Q: The target is a beta-lactamase hydrolase-family protein from Alteromonadales: MRWFSFAAALTLMPMAHAALPDMTPVQDIRAFQTVSPSLLTAGLPMPADFARLHQAGVEVVINLMPDSSNKAYSNEAELVTDAGMVYVAIPVDWQNPTTDDVDAFFNVMSRYQDKTVLVHCLANFRASAFVYLYQWAQAEQGDKPEMAAVMAPWGDLEQSLKEYPQWAALIEKVKAQRGQ

The starting nanobody, numbered sequentially along the chain: QVQLVESGGGPVEAGGSLRLSCAASGRSSGIYFMAWFRQAPGKEREFLSVLSSKGKPTSIADSVKGRFTMSRDPAKITVYLQMNGLKPEDTAVYYCAASFAFISTAFITAEDFDDWGQGTQVTVSS

In silico complex, binder last:
């Protein structure tokens, strides 16, 4: 009486996992900054950069430049959506940034929290400040982000926020409203 | 938050015209987007048109393209919807909406807008 051993061959299906974004092709965008693997800030990308951003794994582009900026592209929404990404415009007036702007930004970030997001403006001042406030509002008291690290494009923060008191006031107001 | 007040609705005969207005007010001086929607009885709110704060071209729904035109008064926080060639199927409550963010997707929906007016009734008789 012969005993047959059935060895069940377990076919290992390759586990599909999301590839981590590789931003090497887009690191030359003005003031480009990786805040986290899924959250990037920059100055204004060149038109050709939007296709490269998508190829690198970016899914959502949030533009904080106001329409009145003479450097703004009139067709950025089309450039971004033609590249296969979601385009969001939140125009932030450099001279008068508001808590409504920040609230809209927080709502958009919450909506796309599972996506790889680029936040950009002209020089990464608005973008880095808004991302700092978002991370600050999300974090517990012991885990607050380093302001100088996230807002590195601002350079010397003490001097810069003295020069731009409307930004210092916005940051103080948002922290007061969102403090835990 | 932006407070929105629509006006200019009412009864109109088919083929006629109306001009709707939406005045925005409130505590915010931020830059924002204003849109027109409508809701016929028993239907979901339908996107009609959106205008950026600084003259990005108006996006307009195919169902009203060529008949409806959105515009703004650059001296005021007021937008307009000029409605020409009105049809009985244009009968609806017309809403003004505002948001400080604008999301470009294949479909613009009511969920993309934060602040809403009370609406103004347009009734087109045959």

A: All structures and outcomes here come from computational prediction, and none is confirmed by experiment.

Q: In the binder's CDR3, Phe100 rests against target Asp100, and Ala101 against target Ile90. Does F100N+A101L make a weaker binder?

A: Yes, much weaker by prediction, with no reliable placement on the target. Losing the ring or crowding Ile90 could be responsible, but this mutant cannot separate the two.

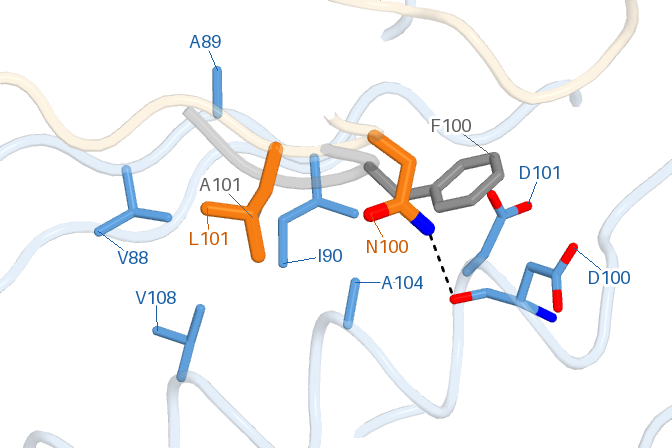
F100N+A101L near target Ile90 and Asp100, with old side chains gray, new ones orange and target residues blue. Throughout, dashed lines are the polar contacts of just the one model drawn; a bond that most other predictions lack is treated as absent in the text.

Q: F100I+S104T+D114I replaces that same ring along with CDR3's Ser104, which touches and pairs backbones with target Tyr87, and Asp114, which has no regular partner. Gain or loss?

A: A large predicted loss, with the binding position uncertain. The new branched side chains may fit poorly, though no single change can be blamed.

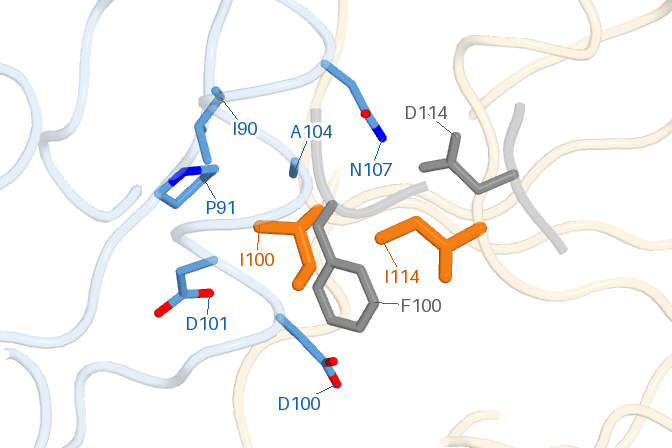
F100I and D114I near target Asp100, Ala104 and Asn107.

Q: Ser52 in CDR2 hydrogen-bonds to Asp67 in a target loop. Would S52N give me a better binder?

A: No, a far worse one is expected, and the complex becomes uncertain. Asparagine can also donate hydrogen bonds, but its longer reach may not suit this arrangement.

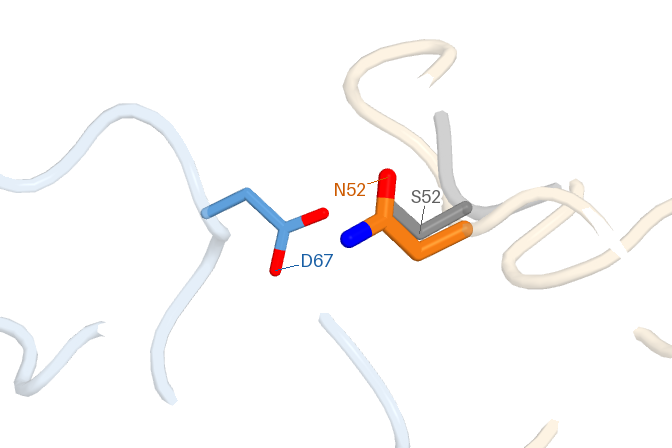
S52N laid onto the earlier pose, beside target Asp67.

Q: S52K+S53N+F100K alters the binder's contacts with target Asp67 and Asp100, plus CDR2's unengaged Ser53. Is it affinity-enhancing, reducing or neutral?

A: Strongly affinity-reducing, by prediction, without a dependable pose. Lysines near aspartates look attractive, but opposite charges apparently cannot compensate for what this combination disturbs.

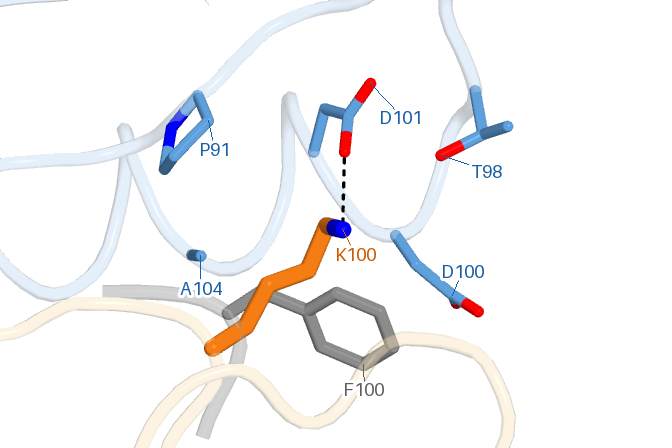
F100K near target Thr98, Asp100 and Asp101.

Q: S52N+T105G changes the serine bonded to target Asp67 and CDR3's Thr105, which has no lasting contact. Is this weaker?

A: Not weaker; it is predicted to be stronger and becomes the incumbent. Asn52 lets go of Asp67, and Gly105 grazes target Thr81 and Val86. Binder Ala106 now meets Val86, Phe107 makes a backbone hydrogen bond to target Arg111, and Asp114 bonds to target Asn107, while Phe33 leaves target Ala89. Since S52N alone fares badly, glycine makes the difference, perhaps by letting CDR3 bend closer.

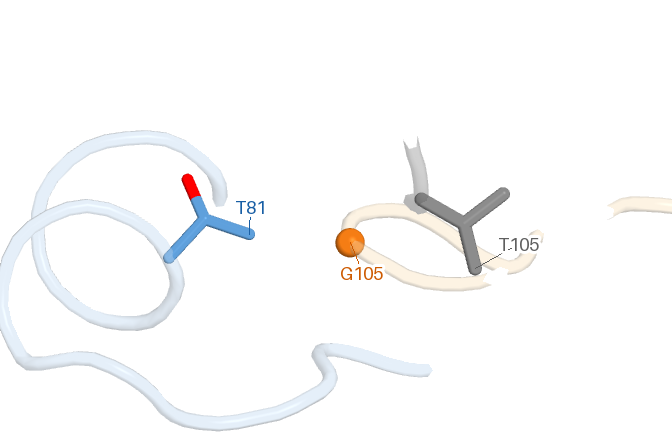
T105G beside target Thr81.

Q: The incumbent's Ala106, in CDR3, lies against target Val86. Is A106E a gain or a loss?

A: Seemingly neither; the prediction is a wash, so the incumbent stays. Glu106 keeps Val86, forms a salt bridge with target Arg111, and touches and hydrogen-bonds to target Tyr112. CDR1 and CDR2 also gain contacts, but the bonds from binder Phe107 and Asp114 disappear, plausibly cancelling the benefit.

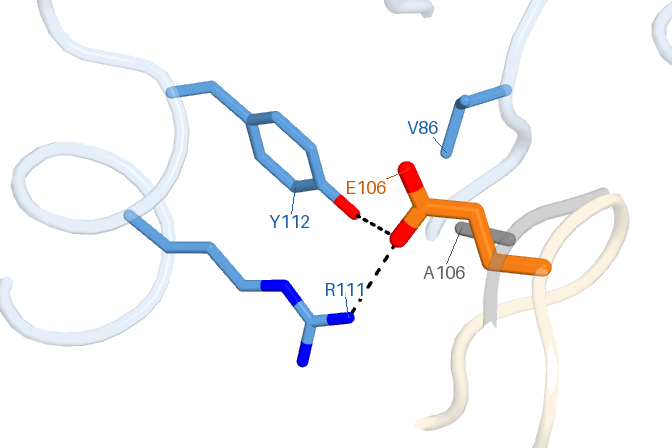
A106E among target Val86, Arg111 and Tyr112.

Q: CDR1's Ser29 brushes target Asn96 and Thr98, while binder Phe100 and Ala106 meet Asp100 and Val86. Would S29T+F100V+A106Y be better?

A: No, it is predicted to be far worse, with no trustworthy docking. Replacing Phe100 again accompanies a collapse, although the bulky Tyr106 or Thr29 could also contribute.

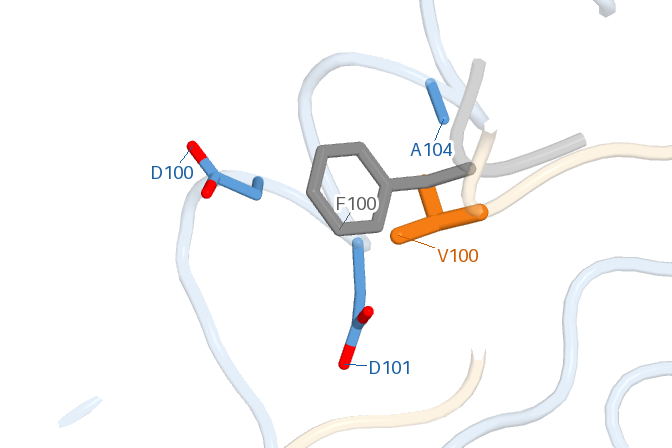
F100V near target Asp100, Asp101 and Ala104.

Q: Binder Gly105 only skims target Thr81 and Val86. How would you categorise G105Q?

A: Sharply affinity-reducing, as modelled, and the pose becomes unreliable. Glycine outperforms both threonine and glutamine here, suggesting that this position needs backbone freedom or has little room.

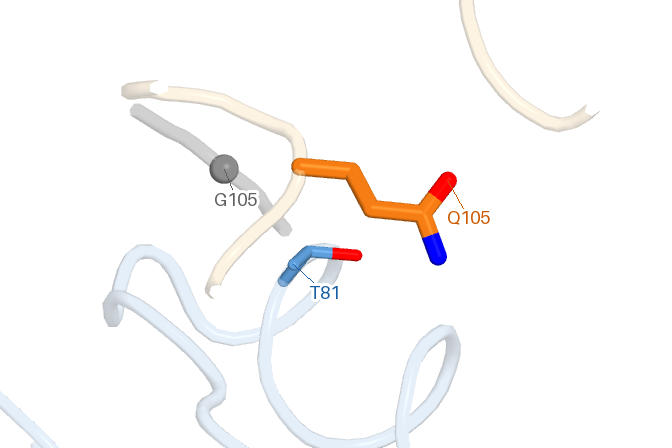
G105Q laid onto the earlier pose, near target Thr81.

Q: Binder Ser104 touches target Tyr87 and hydrogen-bonds to it backbone to backbone. Does S104E weaken binding?

A: No, predicted binding is stronger, and this is the new incumbent. Glu104 keeps the backbone bond and trades the side-chain contact with Tyr87 for one with Thr81 on a target helix. No salt bridge appears, so reach may matter more than charge.

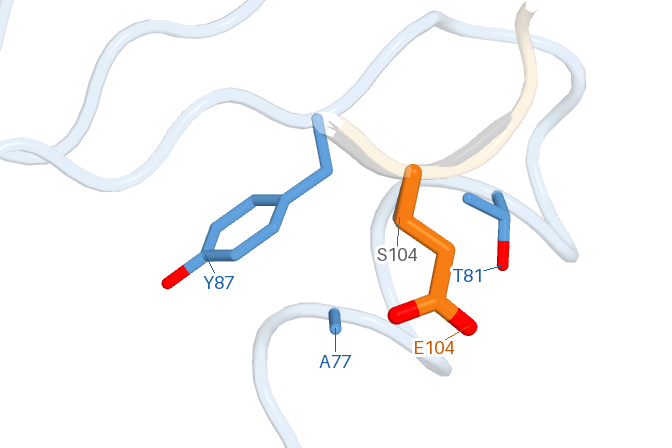
S104E near target Ala77, Thr81 and Tyr87.

Q: CDR3's Phe102 pairs its backbone with Ala89 on the target strand. Is F102W a gain or a loss?

A: A large computed loss. Trp102 retains the pairing, but binder Ser28, Ser29 and Ser53 lose hydrogen bonds to target Asp100, Asn96 and Asp67, respectively. The larger ring may nudge the other loops out of place.

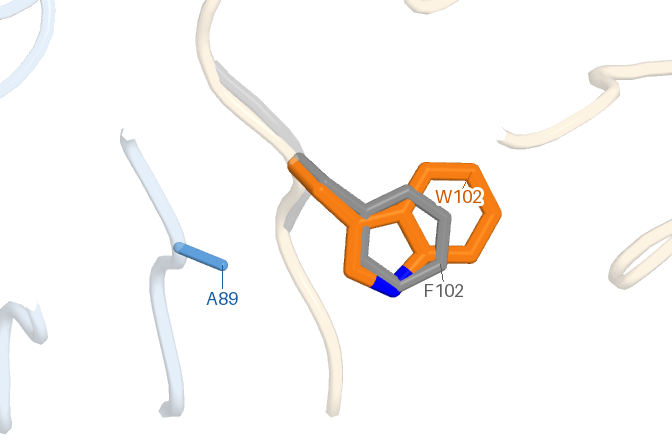
F102W beside target Ala89.

Q: K54R+F102Y changes that strand-pairing residue and CDR2's Lys54, which lightly touches target Asp67 and Ser74. Would it improve on the incumbent?

A: No, the prediction is far worse. Tyr102 keeps the pairing and leans on target Tyr87 and Ala89, but Arg54 finds no stable partner and the binder shifts. In CDR1, Arg27 gains a salt bridge to target Asp100 and Tyr32 replaces Ile31 against target Pro91, while the Ser28 and Ser29 bonds vanish. The rearrangement may cost more than it returns.

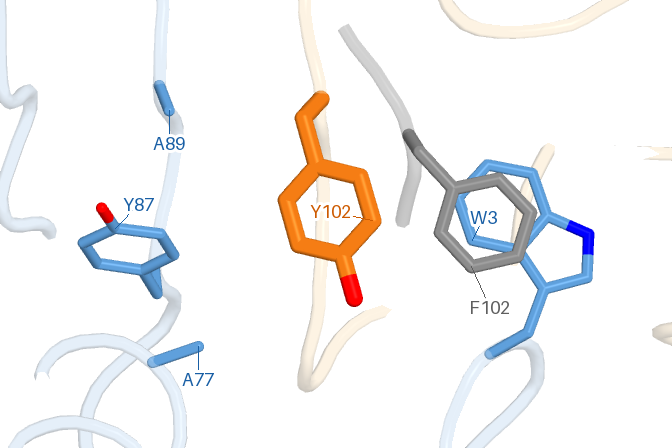
F102Y near target Tyr87 and Ala89, with the old binder laid onto the new pose.

Q: How would you categorise F102Y alone, at the residue paired with target Ala89?

A: Affinity-reducing in the prediction, though less severely. Tyr102 makes the same contacts and the binder again shifts. Its Tyr32 displaces Ile31 from target Pro91 and bonds to Asp67, while the Ser28 and Ser29 bonds go. Tyrosine seems to fit awkwardly in this background, and Arg54 probably deepens the paired mutant's loss.

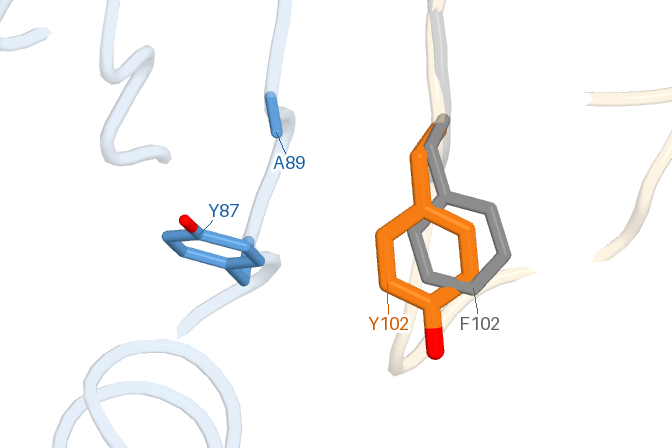
F102Y beside target Tyr87 and Ala89.

Q: Thr58 in CDR2 makes no consistent target contact. Is T58L weaker?

A: Yes, considerably weaker by prediction. Leu58 stays clear of the target too. Binder Ile103 gains contact with target Arg111 and Ser28 loses its bond, but the contacts do not explain so large a drop.

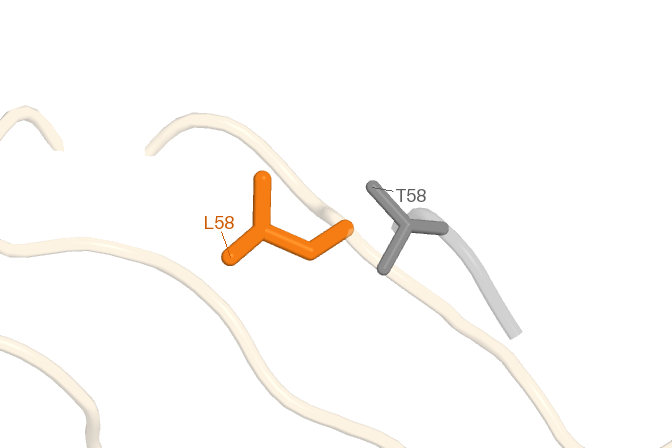
T58L, with no target residue close enough to be drawn.

Q: CDR3's Ile103 sits against target Val88. Gain or loss for I103W?

A: A heavy predicted loss, leaving no credible pose. A compact aliphatic side chain suits valine, whereas tryptophan is probably too bulky to let the neighbouring backbones pair.

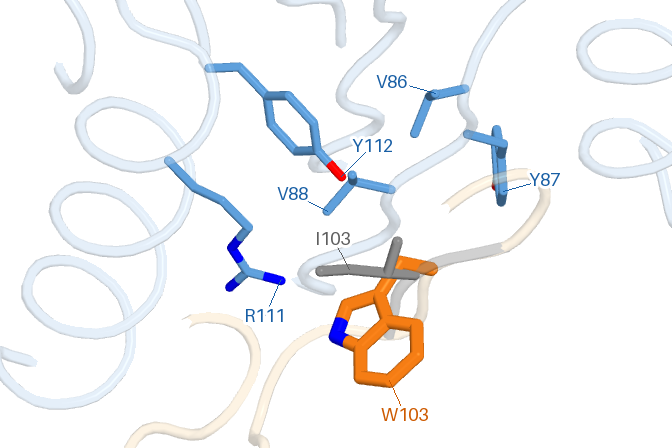
I103W near target Val88, Arg111 and Tyr112.

Q: Binder Ala101 nestles against target Ile90. Would A101V give me a better binder?

A: No, a worse one is expected. Val101 touches target Ile90, Ala104 and Val108, and binder Phe102 reaches Tyr87, but the Ser28 and Ser29 bonds are lost. Extra bulk between the target's strand and helix may wedge the partners apart.

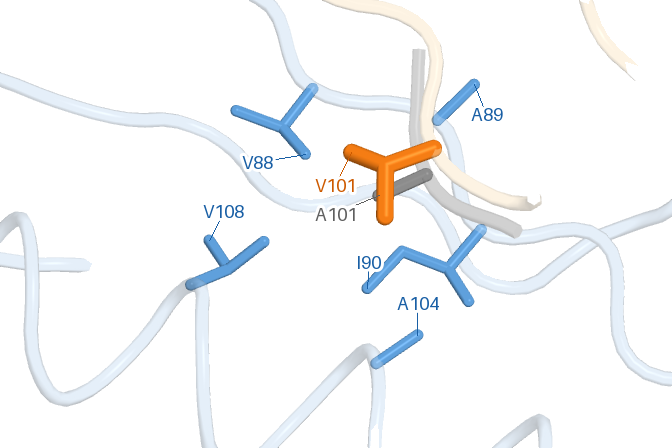
A101V among target Ile90, Ala104 and Val108.

Q: Binder Ser28 bonds to target Asp100, Lys54 skirts Asp67 and Ser74, and Phe102 pairs with Ala89. Where does S28T+K54R+F102Y fall?

A: It is predicted to reduce affinity greatly. Arg54 forms a salt bridge with Asp67 and Tyr102 lies against Tyr87 and Ala89, keeping the pairing, but Thr28 disengages. Binder Ser29 loses its bond, and Tyr32 replaces Ile31 and Phe33 at target Pro91. The bridge seemingly cannot offset these losses.

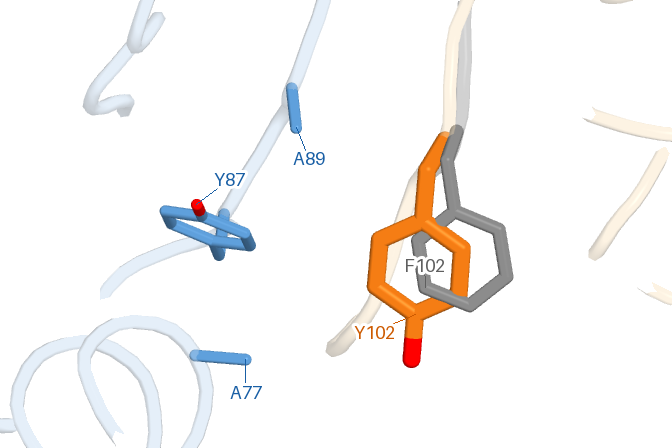
F102Y near target Ala77, Tyr87 and Ala89.

Q: Does S28T alone, replacing the CDR1 serine bonded to target Asp100, weaken binding?

A: Yes, markedly, according to the prediction. Thr28 keeps a hydroxyl yet loses the contact, and neighbouring Ser29 releases target Asn96. The added methyl may alter the loop's shape.

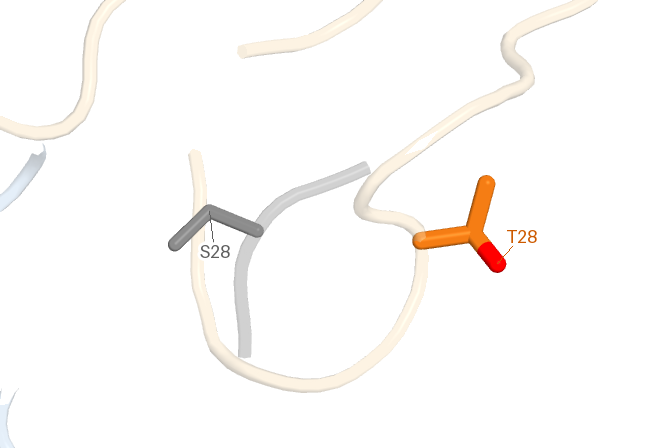
S28T, with the old binder laid onto the new pose and no target residue near enough to be drawn.

Q: CDR1's Ile31 rests on target Pro91, CDR2's Lys56 has no steady partner, and Phe102 pairs with target Ala89. Is I31S+K56E+F102Y a gain or a loss?

A: A predicted gain, making it the incumbent. Ser31 just grazes Pro91, Glu56 remains unengaged, and Tyr102 contacts Tyr87 while keeping the pairing. Since F102Y alone loses, one or both companions matter; perhaps the smaller Ser31 eases the fit. The Ser28 and Ser29 bonds vanish here too, so their loss cannot fully explain the earlier setbacks.

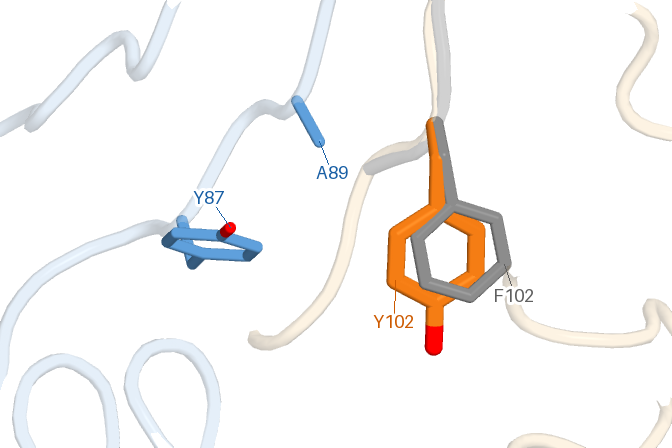
F102Y next to target Tyr87 and Ala89.

Q: Which design is best overall?

A: That mutant, carrying I31S+S52N+K56E+F102Y+S104E+T105G, is predicted to bind far better than the start, with a confidently modelled interface: QVQLVESGGGPVEAGGSLRLSCAASGRSSGSYFMAWFRQAPGKEREFLSVLNSKGEPTSIADSVKGRFTMSRDPAKITVYLQMNGLKPEDTAVYYCAASFAYIEGAFITAEDFDDWGQGTQVTVSS

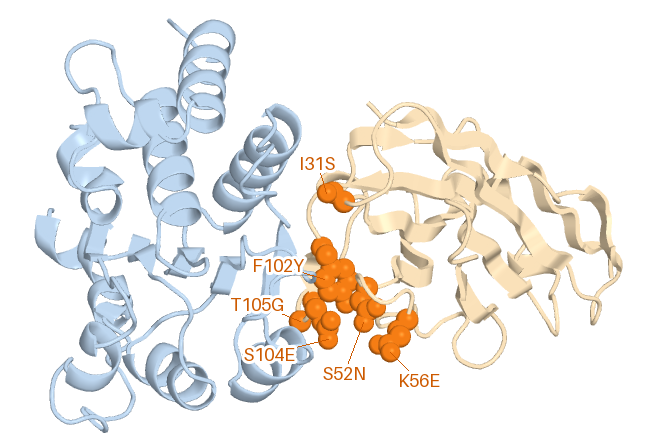
The final complex, with the target pale blue, the binder pale orange and side chains differing from the start as orange spheres.

Q: What does this target want from a binder?

A: The predictions favor a CDR3 running along the target's Val86 to Ile90 strand, with binder positions 102 and 104 pairing backbones with Ala89 and Tyr87. They favor small Ala101 against Ile90, compact Ile103 against Val88, Glu104 reaching Thr81, and glycine at 105. Position 106 accepts alanine or glutamate beside Val86. Position 102 suits phenylalanine, or tyrosine when accompanied by I31S+K56E. Phe100 looks worth keeping, though it is never changed alone.

Around this core, the modelled interface uses salt bridges from binder Arg27 to target Asp100 and from binder Asp112 to target Arg111. Binder Phe107 and Asp114 hydrogen-bond to Arg111 and Asn107, Phe33 covers Pro91, and Ser53 and Lys54 hold Asp67 and the Ser74 backbone.

The predictions disfavor extra bulk at binder positions 101, 103 and 105, tryptophan at 102, threonine at 28, leucine at 58 and probably arginine at 54. Above all, they favor changes that fit together over ones that merely add contacts.